# Nanobody substitutions against a HicB-like antitoxin

A phenylalanine on a target helix is the landmark of this site: the starting nanobody's CDR3 loop gathers leucine, tyrosine and arginine around its ring. The target is a HicB-like antitoxin domain-containing protein from Lactobacillales, and the binder is a 120-residue VHH.

Target sequence: MLFYLAVFTQGERYITVTFPDIPSAITQGKTQEEALEMAQEVLGFALEDYEKYPKASDIVELQKQHPESTIAVIGIDMAAYNRRYHSKKAPNPFD

Starting binder: QVQLQESGGGLVQAGGSLRLSCAASGRIPDNTLMAWFRQTPGKEREFVAAIFWGDGDPLYADSVKGRLTISRGNAKNTVSLQMNVLKPDDTAVYYCAALRYSGGRYYRYWGQGTQVTVSS

Predicted starting complex, target first:
């Protein structure tokens, strides 16, 4: 189980989600619930590209850098994520 | 299937400017992230800038803040990267990318890349 900090920033029409420790993990949602869901999905997707996972930042220091944003801890089980992804792409056992 | 084509690269003197463009082959769906990455030989691709289609709020890597501007282009289905006060360290192949969420998962599409060379 991996944990990374996500920064939620309200834009004009969308909540933008960024991960300071994973620059390629960027997404958005129209509501807080959608943004949280998209944050979990993009985190798993971005981590697929890493042989060694990035070190996670400290929440206290990150909050000082983003006083106008909401910071949340996003958890990901990469084994479960990879099984779900492979299940969607798994070959038909009855070729 | 989205196809992306970059243009606008070239040779420029330090302190100069270039404007890169990325054209998508079709309509860009809502919730698409359009991004620029760059790569120098022997290094991994580095994030430069991104913009959400339909939001308009740009995102920048710290290394380029204040010098580069990403925006929707004037032409349909394009994004632009305005590059000002160019430095030799900005020399790289610049790739356009689209990050799309569909069918419960993300897909990433890359362009072919355009060379930017900044001479001192």

Numbering is sequential along each chain, with no antibody scheme. The landmark is target Phe45, flanked on its helix by the acidic Glu41 and Asp49. The binder's CDR2 lies against target strands carrying Thr16, Ile26 and Gln28.

All structures and binding outcomes here are computed, and none is measured. Each mutant is made from, and compared with, the working design, meaning the best binder so far.

## 1. Phe52→Tyr and Asp57→Lys

Given Phe52→Tyr and Asp57→Lys in CDR2, the mutant is expected to fall short of the starting design. Originally, binder Phe52 rests on target Gln28, and binder Asp57 grazes target Gly11 and Glu12. The mutant has no reliable modelled pose, so contacts cannot show whether the added hydroxyl or the charge reversal is responsible.

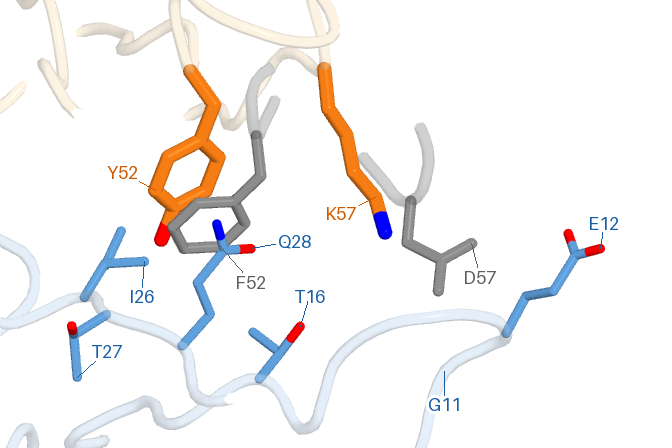
Phe52→Tyr and Asp57→Lys near target Gly11, Glu12 and Gln28, with old side chains gray, new ones orange and target residues blue. In every panel, a dashed line is a polar contact in that particular model; the discussion ignores those that don't recur across predictions.

## 2. Leu99→Gln and Tyr106→Phe

The mutant with Leu99→Gln and Tyr106→Phe in CDR3 is predicted to bind far better, and becomes the working design. Binder Gln99 keeps leucine's contact with target Phe45 and adds a hydrogen bond to the backbone of target Ile26. An amide plausibly suits this spot, where a strand's polar backbone lies beside an aromatic ring.

Binder Phe106 gives up tyrosine's hydrogen bond to target Thr27 and its contact with target Met38, but still covers target Glu41, Val42 and Phe45. Elsewhere, binder Asp55 gains a salt bridge to target Arg13.

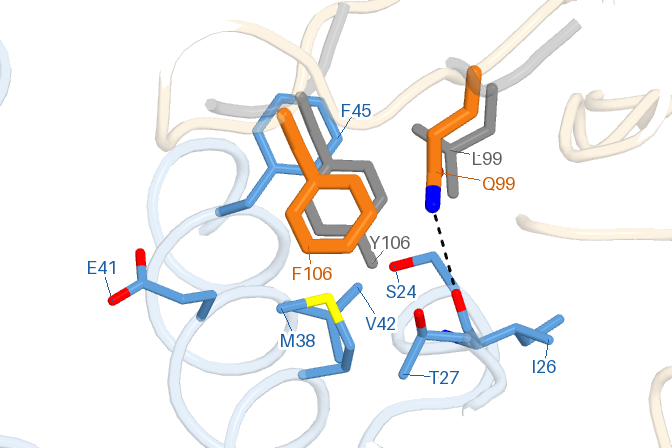
Leu99→Gln and Tyr106→Phe among target Ile26, Thr27, Glu41, Val42 and Phe45.

## 3. Asp55→Ser and Phe106→Tyr

According to the structural model, Asp55→Ser with Phe106→Tyr leaves binding about the same, and neither is kept. In CDR2, Ser55 stays against target Tyr14 without the bridge to target Arg13. Binder Tyr106 recovers its contacts with target Thr27 and Met38. Since tyrosine returns at no net cost, Gln99 is the likelier source of the previous gain, although the serine clouds the comparison.

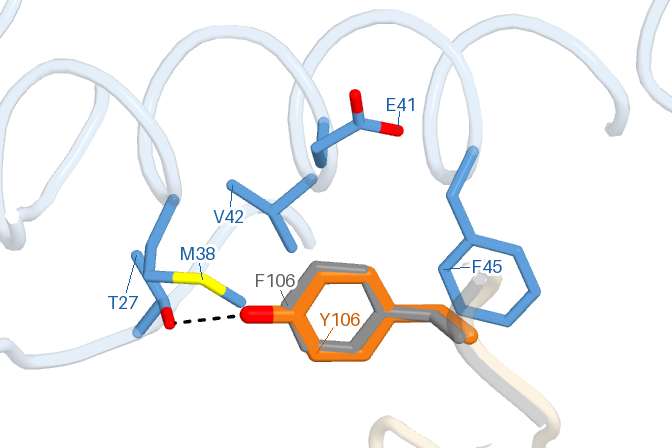
Phe106→Tyr beside target Thr27, Met38 and Phe45.

## 4. Phe52→Trp and Phe106→Leu

With Phe52→Trp and Phe106→Leu in place, the modelled binder underperforms the working design. Binder Phe52 lies along target Ile26, Thr27 and Gln28, whereas the bulkier tryptophan meets target Tyr14 and Gln28. Binder Leu106 touches the same helix residues as phenylalanine. Reduced strand coverage or the loss of a ring beside target Phe45 could explain the decline.

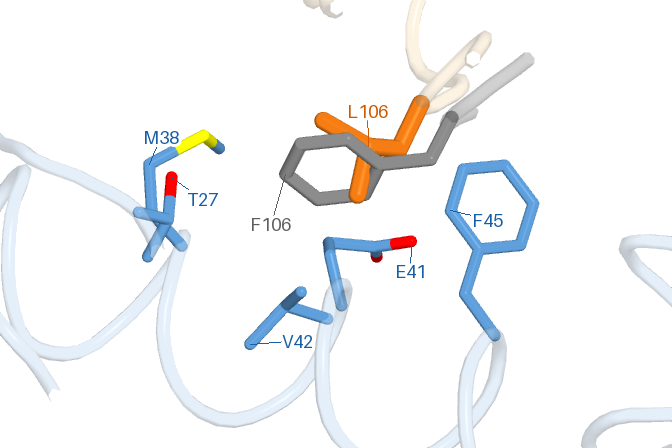
Phe106→Leu facing target Glu41, Val42 and Phe45.

## 5. Asn31→Tyr and Leu33→Arg

The model says Asn31→Tyr and Leu33→Arg, both in CDR1, greatly weaken the interface. In the working design, Asn31 has no lasting target contact and Leu33 sits against target Ile26. Putting a long, charged side chain on that hydrophobic surface may be costly, but no dependable pose emerges to check the idea.

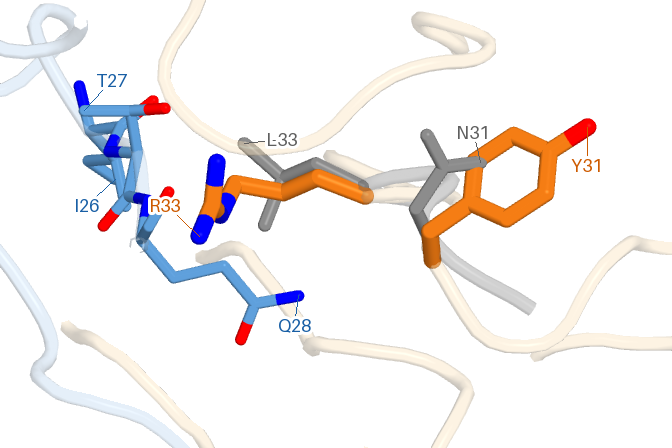
Asn31→Tyr and Leu33→Arg, laid onto the earlier design's pose, near target Ile26, Thr27 and Gln28.

## 6. Asp55→Asn and Phe106→Trp

Given Asp55→Asn and Phe106→Trp, the mutant is expected to roughly equal the working design, which stays. Binder Asn55 trades the bridge to target Arg13 for a hydrogen bond to target Gln28. Binder Trp106 keeps the helix contacts and reaches target Thr27, while binder Gln99 loses its backbone hydrogen bond. The larger ring seems to fit, with gains and losses perhaps cancelling.

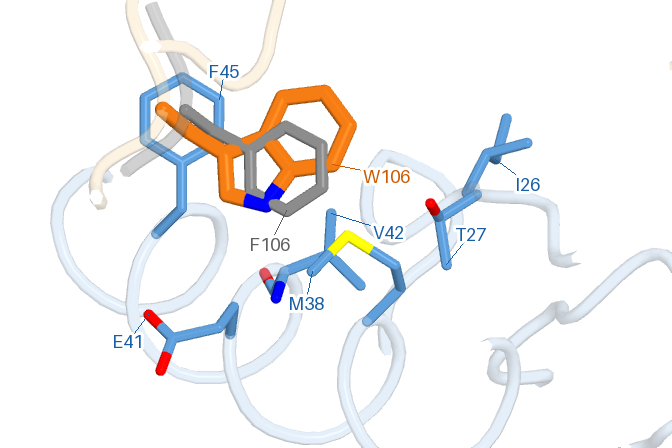
Phe106→Trp among target Ile26, Thr27, Val42 and Phe45.

## 7. Gln99→Ser and Tyr107→Trp

The mutant with Gln99→Ser and Tyr107→Trp in CDR3 is predicted to bind far worse. Serine, probably too short, loses glutamine's hold on target Ile26 and Phe45. Binder Tyr107 lies on target Ala90 and Pro93, but tryptophan instead hydrogen-bonds to the backbone of target Ser24. The pose shifts, and binder Val2 and Pro29 leave Phe94 in the target's C-terminal tail.

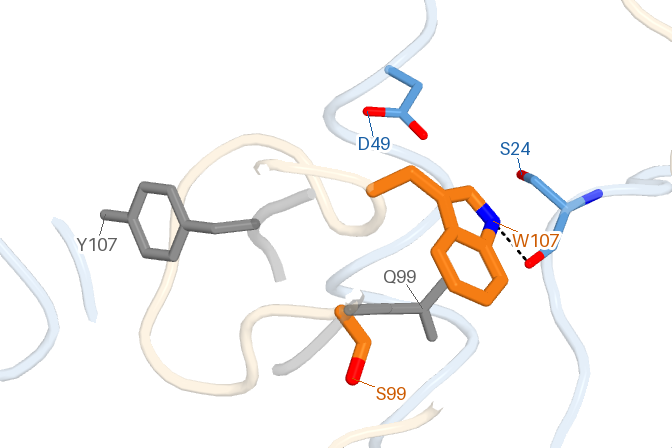
Gln99→Ser and Tyr107→Trp with target Ser24 and Asp49, the old binder laid onto the new pose.

## 8. Gly54→Glu and Phe106→Val

According to the structural model, Gly54→Glu with Phe106→Val decreases binding. In CDR2, Glu54 forms a salt bridge with target Lys30 where glycine has no stable contact. Binder Val106 keeps the same helix partners but offers them less surface, and binder Tyr109 loses target Asn92. The new charge pair may not make up for thinner packing.

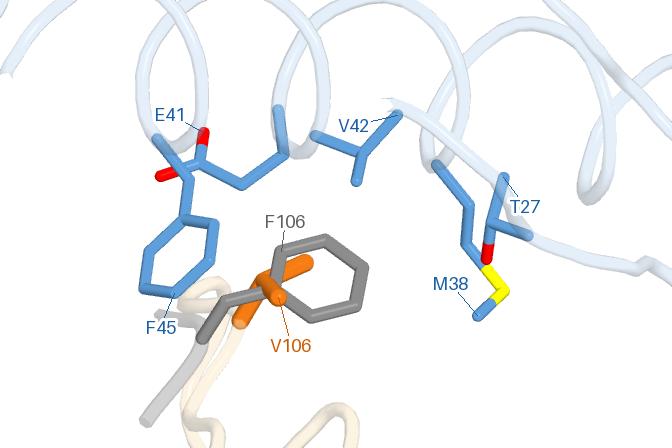
Phe106→Val opposite target Glu41, Val42 and Phe45.

## 9. Tyr101→Lys and Ser102→Glu

With Tyr101→Lys and Ser102→Glu in CDR3, the modelled binder about matches the working design and does not replace it. Binder Lys101 keeps tyrosine's contact with target Met38 but not with target Glu41, and binder Glu102 loses serine's contact with target Pro93. The pose shifts and other tail contacts lapse, so the contacts do not explain the even result.

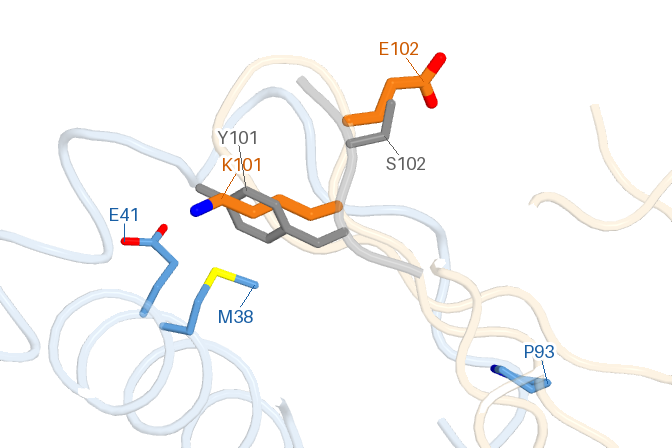
Tyr101→Lys and Ser102→Glu near target Met38, Glu41 and Pro93.

## 10. Asn31→His and Arg105→Ser

The model says Asn31→His with Arg105→Ser sharply weakens the interface. In CDR3, Arg105 lies against target Tyr85, which serine may be too short to reach. However, the mutant cannot be placed with confidence, and binder position 31 again receives a ring, so either substitution could be responsible.

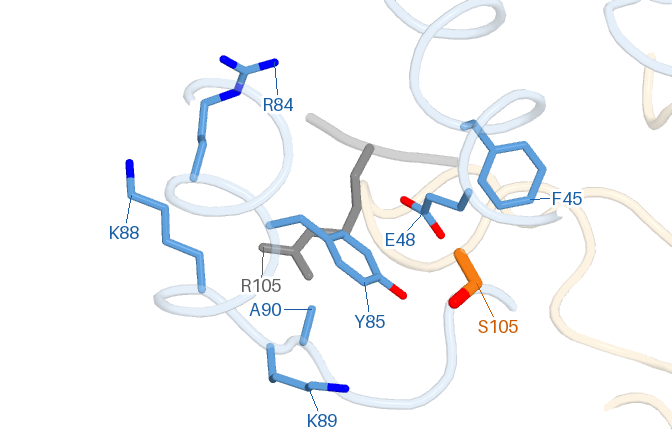
Arg105→Ser, laid onto the earlier design's pose, near target Glu48, Arg84 and Tyr85.

## 11. Met34→Ile and Asp55→Thr

Given Met34→Ile and Asp55→Thr, the mutant is expected to surpass the working design, and both substitutions carry forward. Binder Thr55 stays on target Tyr14 without the bridge to target Arg13, and binder Phe52 gains target Thr16. Position 34 in CDR1 makes no steady contact in either form, so any effect there is presumably indirect. Serine and asparagine at binder position 55 come with similar contact changes, leaving this gain largely unexplained.

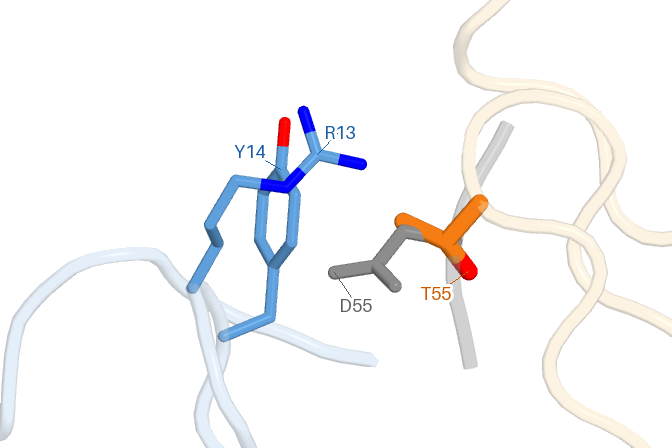
Asp55→Thr beside target Arg13 and Tyr14.

## 12. Arg100→Val and Ser102→Ala

The mutant with Arg100→Val and Ser102→Ala in CDR3 is predicted to bind about as well, and is not kept. Valine rests on target Pro93, as arginine does. Alanine brushes target Pro91, where serine has no lasting contact. This part of the tail apparently needs neither the charge nor the hydroxyl.

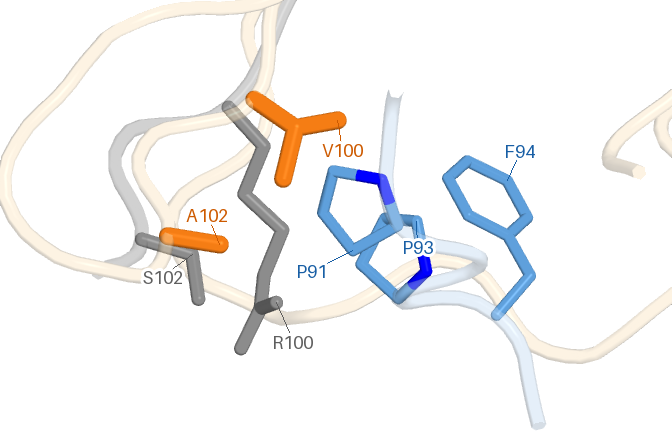
Arg100→Val and Ser102→Ala along target Pro91, Pro93 and Phe94.

## 13. Phe52→Arg and Arg108→Ile

According to the structural model, Phe52→Arg with Arg108→Ile greatly decreases binding. Binder Arg52 touches target Tyr14 and hydrogen-bonds to target Gln28, but abandons phenylalanine's packing across the strands. In CDR3, Ile108 still meets target Phe45 but cannot form arginine's salt bridge with target Asp49. Both losses are plausible causes.

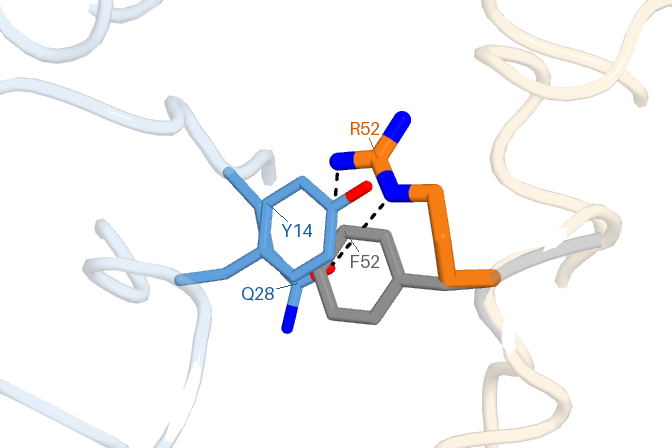
Phe52→Arg with target Tyr14 and Gln28, the old binder laid onto the new pose.

## 14. Tyr101→Arg and Tyr107→Arg

With Tyr101→Arg and Tyr107→Arg in place, the modelled binder roughly matches the working design, which stays. Binder Arg101 keeps target Met38 and turns the contact with target Glu41 into a salt bridge. Binder Arg107 leaves target Ala90, Pro91 and Pro93 and only skims target Phae45. In the shifted pose, the new charge pair may offset the lost tail packing.

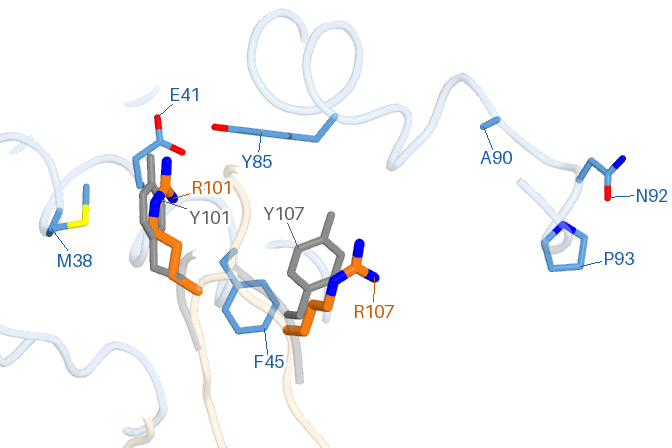
Tyr101→Arg and Tyr107→Arg among target Met38, Glu41, Phe45 and Pro93.

## 15. Leu59→Val and Tyr101→Arg

The model says Leu59→Val with Tyr101→Arg weakens the interface. In CDR2, Leu59 spans target Thr16, Thr18 and Ile26, while the shorter valine reaches only the isoleucine. Binder Arg101 again pairs with target Glu41, but the pose shifts and binder Gln99 comes off target Phe45. Because the previous mutant tolerates this arginine, suspicion falls on valine, though it is not tested alone.

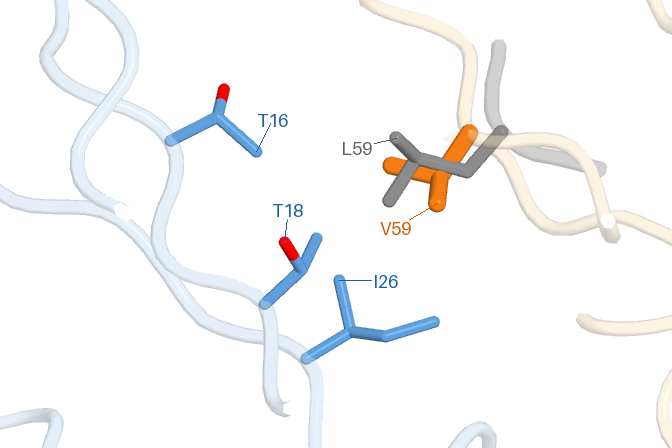
Leu59→Val over target Thr16, Thr18 and Ile26.

## 16. Asn31→Asp and Asp57→Leu

The mutant with Asn31→Asp and Asp57→Leu is predicted to bind better, and becomes the working design. Binder position 31 still has no steady contact. Binder Leu57 lightly touches target Thr16, unlike the aspartate it replaces, and framework Phe47 gains target Ser24. A nonpolar side chain may sit more comfortably beside the strands, but such small contact changes do not establish a cause.

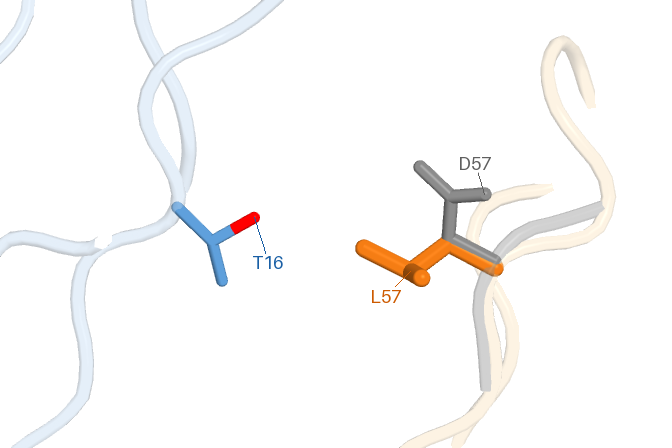
Asp57→Leu beside target Thr16.

## 17. Leu57→Asn and Arg100→Tyr

Given Leu57→Asn and Arg100→Tyr, the mutant is expected to fall short of the working design. Binder Asn57 grazes target Thr16 just as leucine does. Binder Arg100 here hydrogen-bonds to the backbone of target Pro93, whereas tyrosine bonds to that of target Pro91 and lies against both prolines. The contacts give no clear reason for the decline.

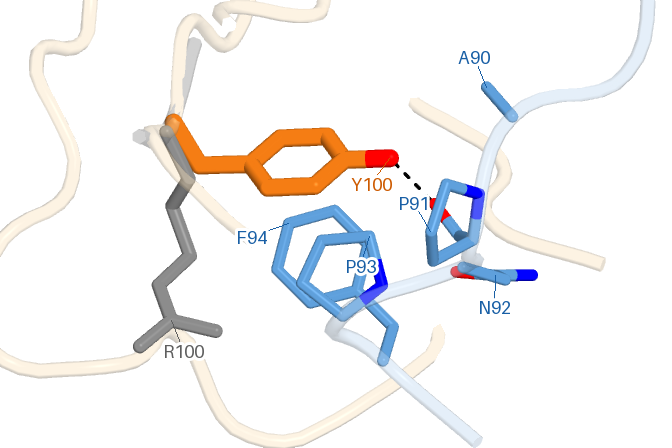
Arg100→Tyr along target Pro91, Asn92 and Pro93.

## 18. Phe106→Ser and Arg108→Gly

According to the structural model, Phe106→Ser with Arg108→Gly greatly decreases binding. Binder Ser106 retains target Phe45 but loses target Thr27, Glu41 and Val42. Glycine removes both arginine's packing on target Phe45 and its bridge to target Asp49. The pose shifts, probably because so much of the surface that holds the helix is gone.

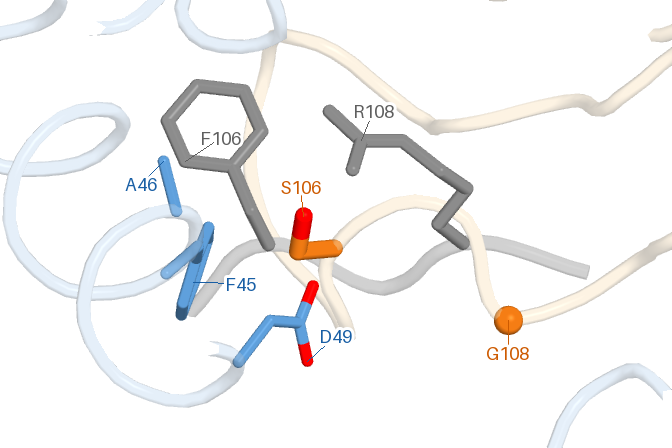
Phe106→Ser and Arg108→Gly with target Phe45, Ala46 and Asp49, the old binder laid onto the new pose.

## The final design

Mutant 16 is the overall best, with a confidently modelled interface and predicted binding far better than the start. It carries Asn31→Asp, Met34→Ile, Asp55→Thr, Asp57→Leu, Leu99→Gln and Tyr106→Phe.

Final binder: QVQLQESGGGLVQAGGSLRLSCAASGRIPDDTLIAWFRQTPGKEREFVAAIFWGTGLPLYADSVKGRLTISRGNAKNTVSLQMNVLKPDDTAVYYCAAQRYSGGRFYRYWGQGTQVTVSS

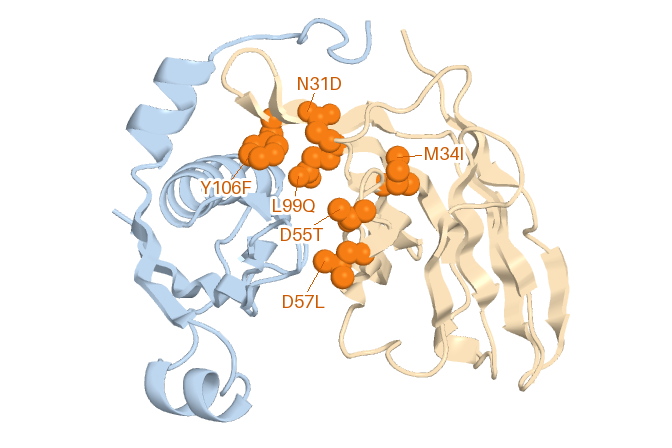
The final complex, with the target pale blue, the binder pale orange and side chains that differ from the start as orange spheres.

## What this target wants

Substitutions come in pairs throughout, so preferences at single positions are inferences. Around target Phe45, the predictions favor an aromatic ring at binder position 106, where phenylalanine, tyrosine and tryptophan all serve. They also favor binder Gln99, long enough to touch that target ring and hydrogen-bond to the backbone of target Ile26, and binder Arg108, which pairs with target Asp49.

On the strands around target Ile26, the predictions favor hydrophobic cover from binder Leu33, Phe52 and Leu59, with uncharged Thr55 and Leu57 nearby. Toward the target's C-terminus, the best design sets binder Arg105 against target Tyr85, and binder Tyr107 and Tyr109 along the tail. Binder positions 101 and 102 appear more permissive.

The predictions argue against shrinking binder positions 59, 99, 105, 106 or 108, replacing binder Phe52, or placing a charge at binder position 33 or a ring at 31. A new salt bridge does not reliably make up for lost packing.